The binder covered a patch of a STAS domain-containing protein from the bacterial candidate phyla, where short stretches of helix and their neighbouring loops mix tyrosines and aliphatic side chains with a few charges. The effects described here, like the structures behind them, were computed rather than measured.

Target sequence: MRIQAVEAIKDKKVSFFLPTGEIDEKEFSNIEDKFKQMIKAGDYNIIIDLSRVSHINYKVVGWLIDYQKKFKELGGDIKLVNVSAYLYDILRLYGFYPFEIYPSRRAALKSFA

Starting 74-residue minibinder: SEEEEEKEELIEEAFALMREVYRRFGERPEEREKYRQIARRIESIFRRILNGEGVSIEEARQTIRYLRSELERQ

Initially, the binder's first helix placed F15 among target N57, Y58, V61, I90, L93 and Y94, and paired R19 with target E22. Its second helix reached target D89, R92, L93 and G95. Each candidate was built from and compared with the reference, the best design up to that point.

There was reason to expect that Y35I+E43D would weaken binding. In the binder's second helix, Y35 had hydrogen-bonded to target D89, and E43 had formed a salt bridge with target R92. Isoleucine has no hydroxyl and aspartate has less reach, so both links may have suffered, but the candidate could not be placed reliably.

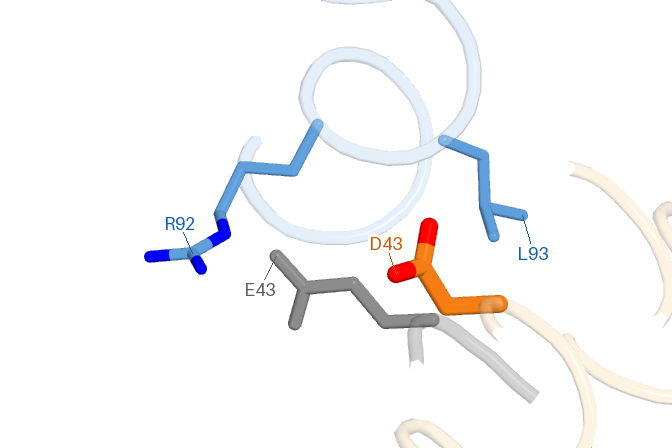
E43D beside target R92 and L93, with the old side chain gray, the new one orange and target residues blue. Each close-up shows one of several predicted models, with close polar atoms joined by dashes; only those that persist from model to model count as bonds in the text.

The F15H+I42V variant was predicted to engage the target less strongly than the reference. Binder F15 had filled a largely hydrophobic site, and I42, in the second helix, had leaned on target L93. A more polar ring and a shorter aliphatic chain plausibly covered that surface less well, although no trustworthy arrangement emerged.

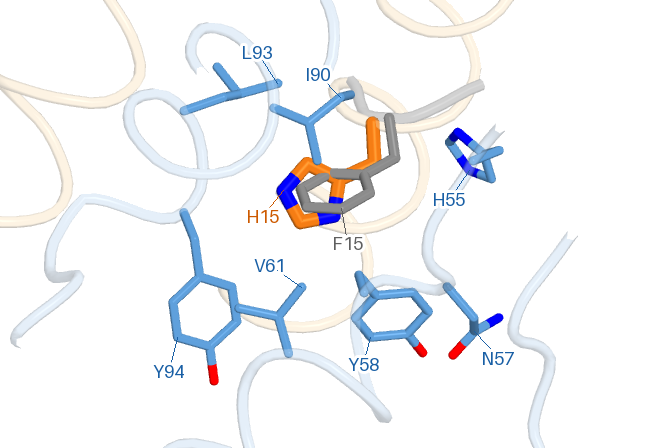
F15H laid onto the earlier pose, near target Y58, I90, L93 and Y94.

With E8I+Y22F, the modelled binder held the target less avidly. In its first helix, E8 had grazed target Y58, and Y22 had rested against target Y86. The substitutions removed a charge and a hydroxyl, but the candidate's position was too uncertain to show which mattered.

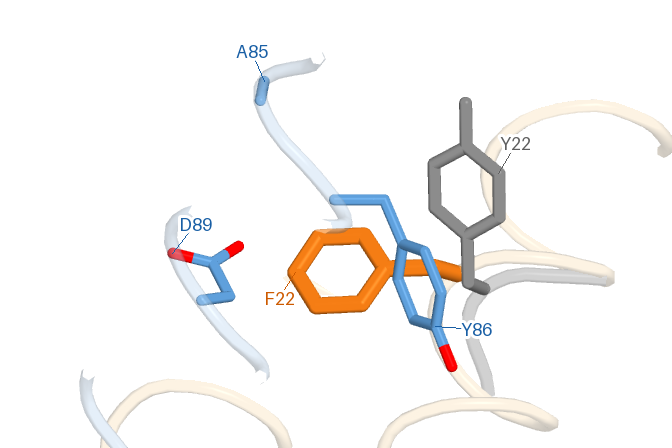
Y22F laid onto the earlier pose, near target A85, Y86 and D89.

For E12D+F15L, predicted binding was down. Binder E12 and F15 had both touched target Y58, and both replacements were smaller. Leucine kept the hydrophobic character but lacked the broad ring, a possible cost that remained unconfirmed without a dependable model of the complex.

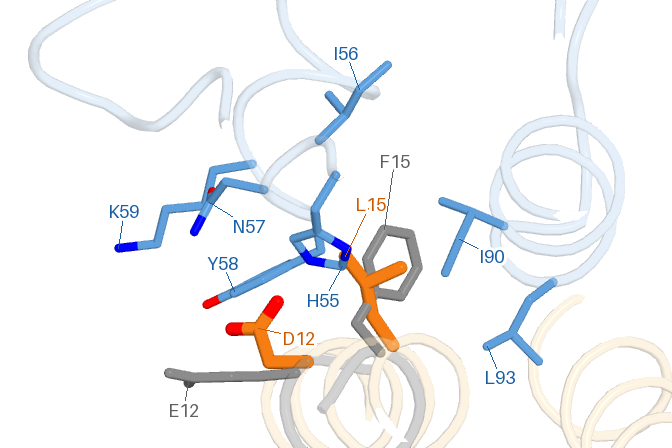
F15L and E12D laid onto the earlier pose, near target N57, Y58, K59 and L93.

The binder with Y35N+R47F was a weaker predicted hit than the reference. Asparagine may have been too short to reproduce the hydrogen bond from binder Y35 to target D89. Removing binder R47, which sat near the like-charged target R92, brought no net benefit. The placement was again unreliable, so the starting design remained the reference.

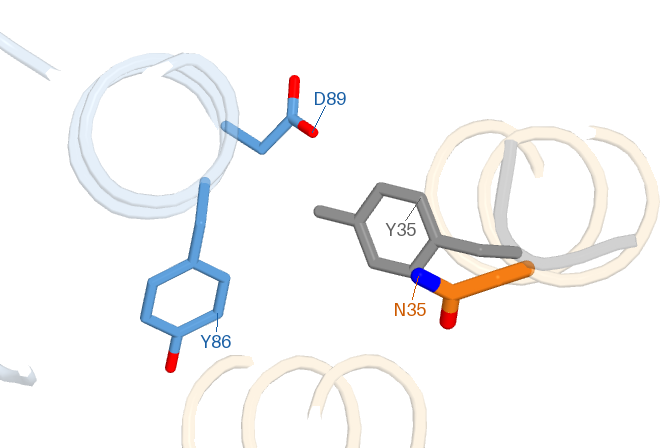
Y35N laid onto the earlier pose, near target Y86 and D89.

There was reason to expect that I11L+M18L would strengthen binding. In the binder's first helix, L11 kept the contact with target Y58, while L18 retained target L93 and gave up D89. Binder E8 and E12 gained salt bridges to target K59, and E12 a hydrogen bond to target Y58, although F15 and I42 lost some hydrophobic contacts. Leucine suits helices and may have seated this one better. Both substitutions were carried forward.

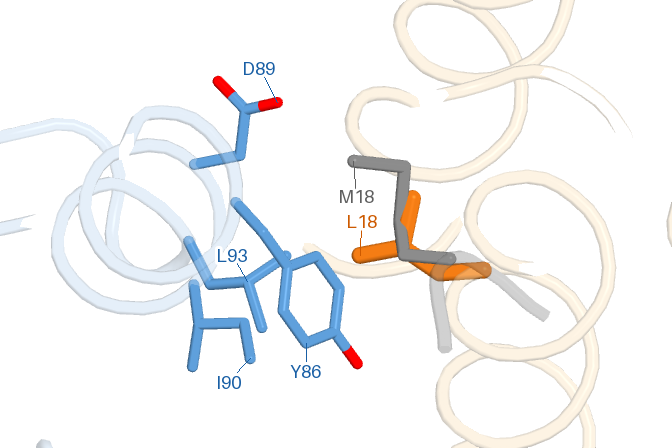
M18L near target Y86, D89, I90 and L93.

The A14I+N51Y variant was predicted to engage the target more strongly than the reference. Neither binder position had a consistent target contact beforehand, and I14 still had none. Y51, in the second helix, now hydrogen-bonded to the backbone of target Y94, probably thanks to its longer reach. Binder Y22 gained contacts with target D89 and I90, while E12 and Y35 lost their hydrogen bonds. The pair was kept, with the credit unresolved between them.

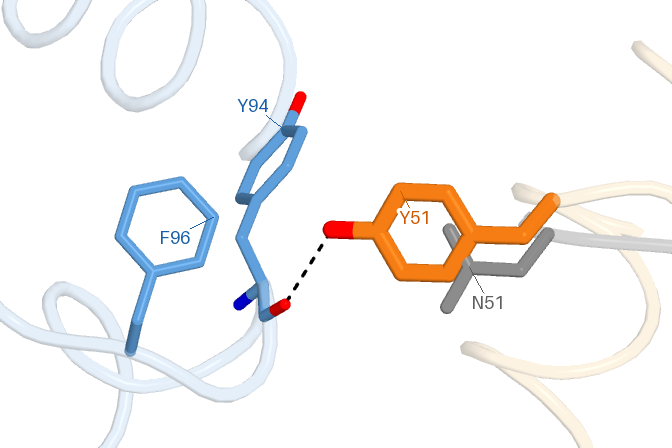
N51Y near target Y94 and F96.

With F15Q, the modelled binder held the target less avidly. Binder F15 had touched target H55, N57, Y58, I90 and L93. Q15 instead met target E100 and the backbone of I101, with the binder docked differently. This suggested that the ring had helped anchor the original arrangement.

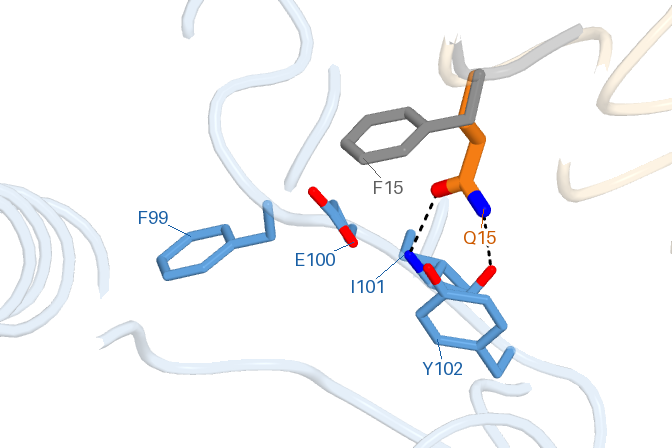
F15Q near target F99, E100, I101 and Y102, with the old binder laid onto the new pose.

For L11I, predicted binding was sharply down. Binder L11 had lain against target Y58, whereas I11 met target Y102 and P103 in a different binding mode. Isoleucine branches closer to the backbone, which may have mattered alongside the other retained substitutions. Yet it had reached Y58 in the starting design, so the contacts did not explain so large a loss.

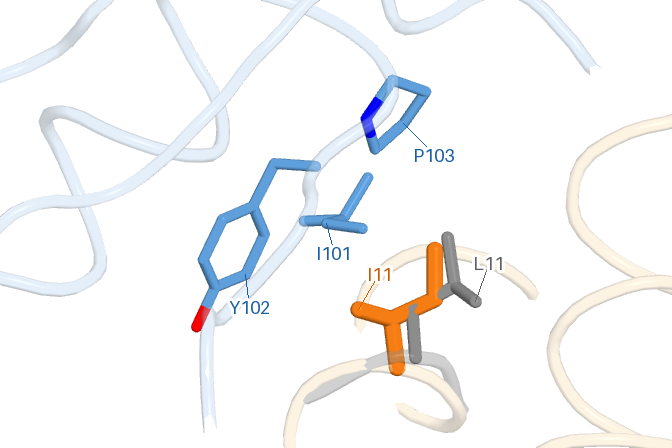
L11I near target I101, Y102 and P103, with the old binder laid onto the new pose.

The binder with E27Q+E43A was a stronger predicted hit than the reference. Binder position 27 had no persistent target contact either way, and position 43 only brushed target L93 before and after. Binder F15 gained target I56 and Y35 recovered its hydrogen bond to target D89, while Y22 lost D89 and I90. The benefit of removing these two negative charges was probably indirect. This became the reference.

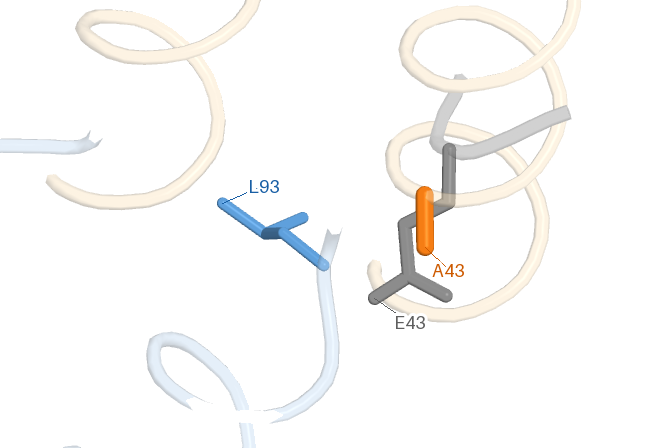
E43A beside target L93.

There was reason to expect that R19I+F46V would weaken binding greatly. Binder R19 had paired with target E22 and touched H55, while F46, in the second helix, had spanned target Y58 and L93. Isoleucine offered no polar group and valine much less surface, but with no credible docking the two effects could not be separated.

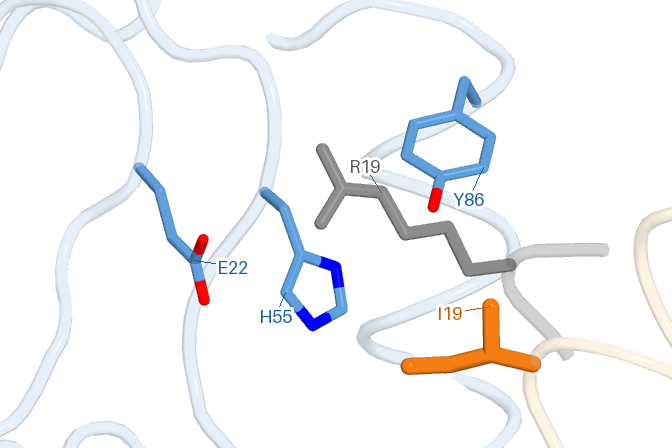
R19I near target E22, H55 and Y86.

The E8I+Y51I variant was predicted to engage the target far less strongly than the reference. Binder I8 still touched target K59 but could not form the salt bridge that E8 had made. Binder I51 lost both the backbone hydrogen bond and the packing against target Y94, which R47 also left. New backbone hydrogen bonds from binder E12 to target Y58 and K59 apparently did not compensate.

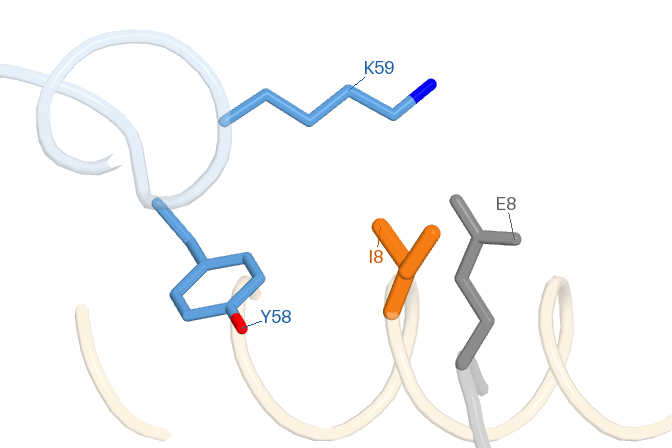
E8I near target Y58 and K59.

With L18A+A43E, the modelled binder held the target far less avidly. Shrinking binder L18 left only a glancing contact with target L93, while the restored E43 brought a charge against that same hydrophobic residue. Either could have been costly. Binder R32 gained a salt bridge to target D89, but Y35 lost its hydrogen bond there.

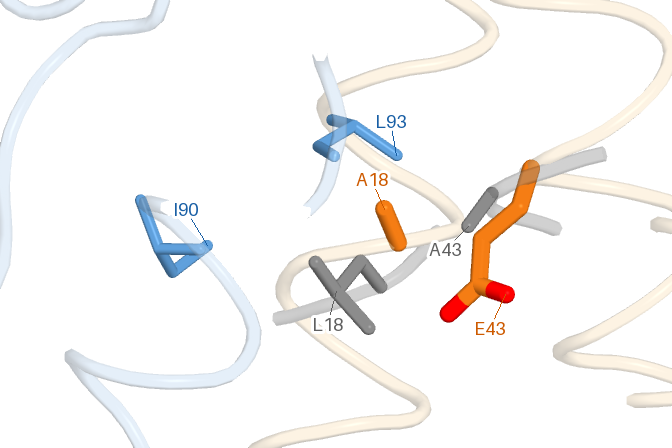
L18A and A43E near target I90 and L93.

For R19E, predicted binding was up. Binder R19 had made a salt bridge with target E22. As the binder shifted, E19 instead hydrogen-bonded to target H55 and the backbone of Y58, and lay against N57. Binder L18 reached target Y58, F15 reached K59, and binder Y22 hydrogen-bonded to target E22. A carboxylate accepts hydrogen bonds well, and the new network seemingly outweighed the loss of contacts from binder E8, L11 and E12. R19E was carried forward.

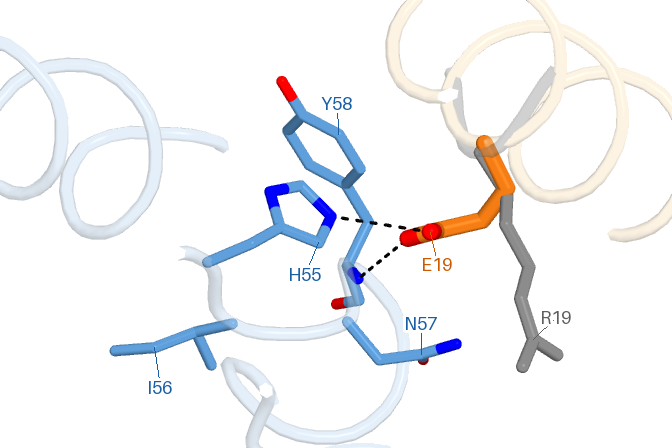
R19E near target H55, I56, N57 and Y58, with the old binder laid onto the new pose.

The binder with E12S+E19R was a weaker predicted hit than the reference. Binder S12 gave up the salt bridge to target K59 and merely skimmed Y58. R19 traded the glutamate's hydrogen bonds for its old pairing with target E22, and the earlier first-helix contacts largely returned. This fitted a preference for glutamate at 19, though the lost acid at 12 may have contributed.

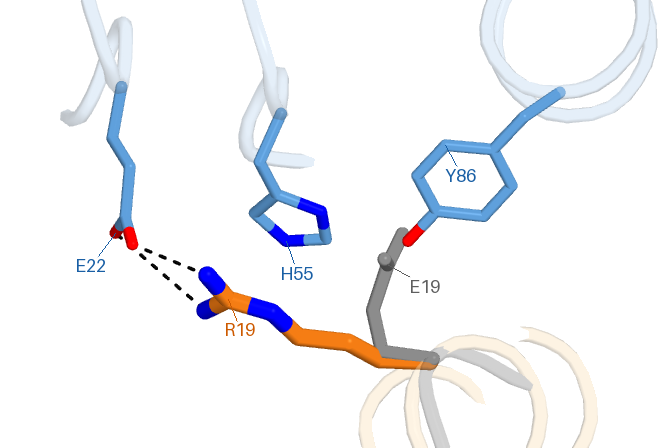
E19R near target E22, H55 and Y86, with the old binder laid onto the new pose.

There was reason to expect that F15Q+R47Q would weaken binding greatly. Binder Q15 made backbone hydrogen bonds to target I56 and Y58 but lost the ring's contacts with K59 and L93. Binder Q47 kept its hydrogen bond to the backbone of target L93, yet no longer packed against that residue. The binder shifted, and E19 lost its bond to target H55. The added polar links seemed a poor exchange for covering L93.

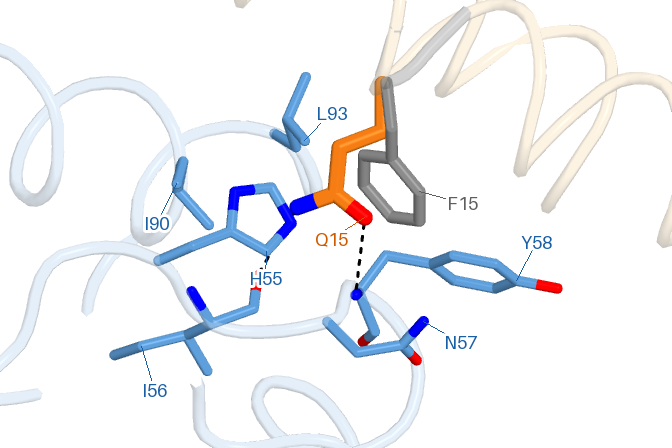
F15Q near target I56, N57, Y58 and L93, with the old binder laid onto the new pose.

The R32E+R36A variant was predicted to engage the target far less strongly than the reference. In the binder's second helix, R32 had lain against target Y86, while R36 had touched target A85 and formed a salt bridge with D89. Neither replacement held a lasting contact, and the binder moved. Long, positive side chains probably suited this acidic edge better.

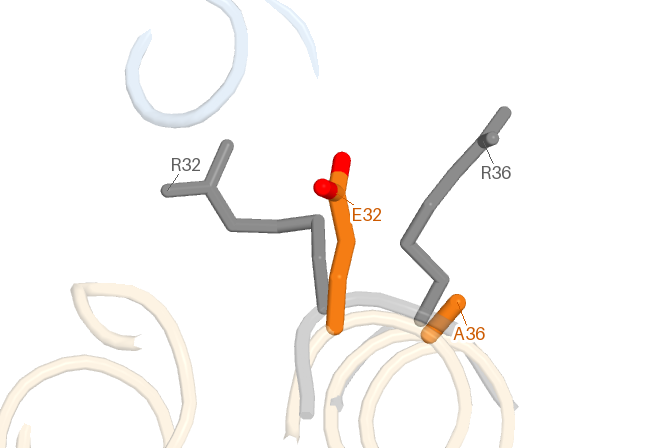
R36A and R32E, with the old binder laid onto the new pose and no target residue close enough to draw.

With R47Q, the modelled binder held the target far less avidly. Binder Q47 preserved the backbone hydrogen bond to target L93 and the contacts with Y94 and G95, but lost the packing against L93. The binder shifted, taking L18 away from target Y58 and E19 away from N57. Arginine's length or charge therefore seemed to support the whole arrangement, and its loss could account for much of the F15Q+R47Q result.

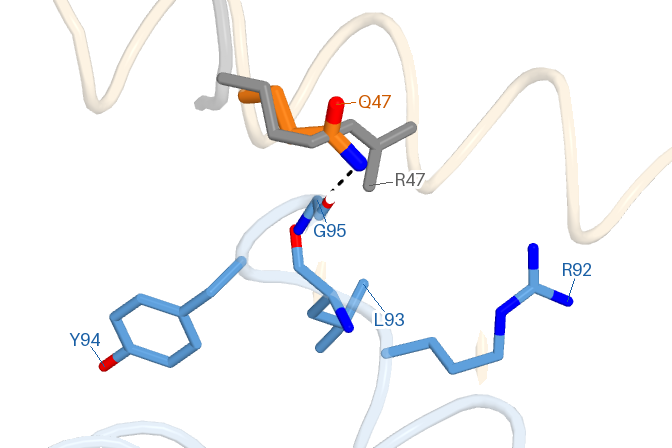
R47Q near target R92, L93, Y94 and G95.

The best design overall carried I11L+A14I+M18L+R19E+E27Q+E43A+N51Y. It was predicted to bind far better than the starting design, with a confidently modelled interface.

Final sequence: SEEEEEKEELLEEIFALLEEVYRRFGQRPEEREKYRQIARRIASIFRRILYGEGVSIEEARQTIRYLRSELERQ

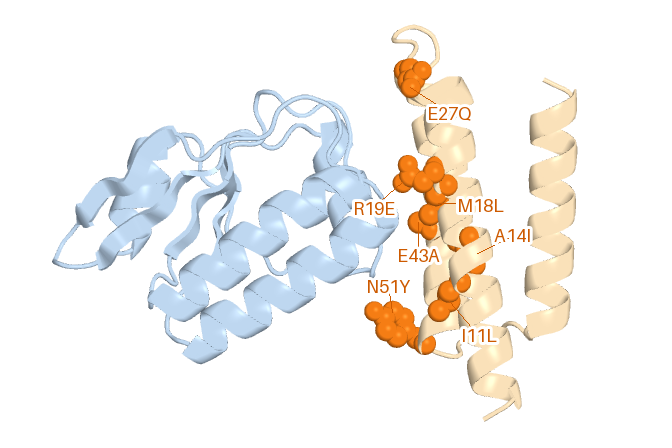
The final complex, with the target pale blue, the binder pale orange and side chains that differ from the start shown as orange spheres.

The predictions favored a binder that covered target Y58, L93 and Y94 with substantial hydrophobic side chains, supplied by F15, L18, F46 and L50. Around these, they favored glutamate at binder 19 for the target's H55 to Y58 stretch and a long arginine at binder 47 along target L93 to G95. Single substitutions supported F15, E19 and R47, and also leucine over isoleucine at binder 11, though that was tested before the binder shifted.

Support for the rim came from paired substitutions and modelled contacts, and was less certain. It favored an acid at binder 12 for target K59, arginines at 32, 36 and 40 facing target Y86 and D89, and tyrosines at 22, 35 and 51 to reach polar partners. The predictions argued against a polar or smaller residue at binder 15, glutamine at 47 and, more tentatively, trimming 18 or 46 or returning a charge to 43 beside target L93.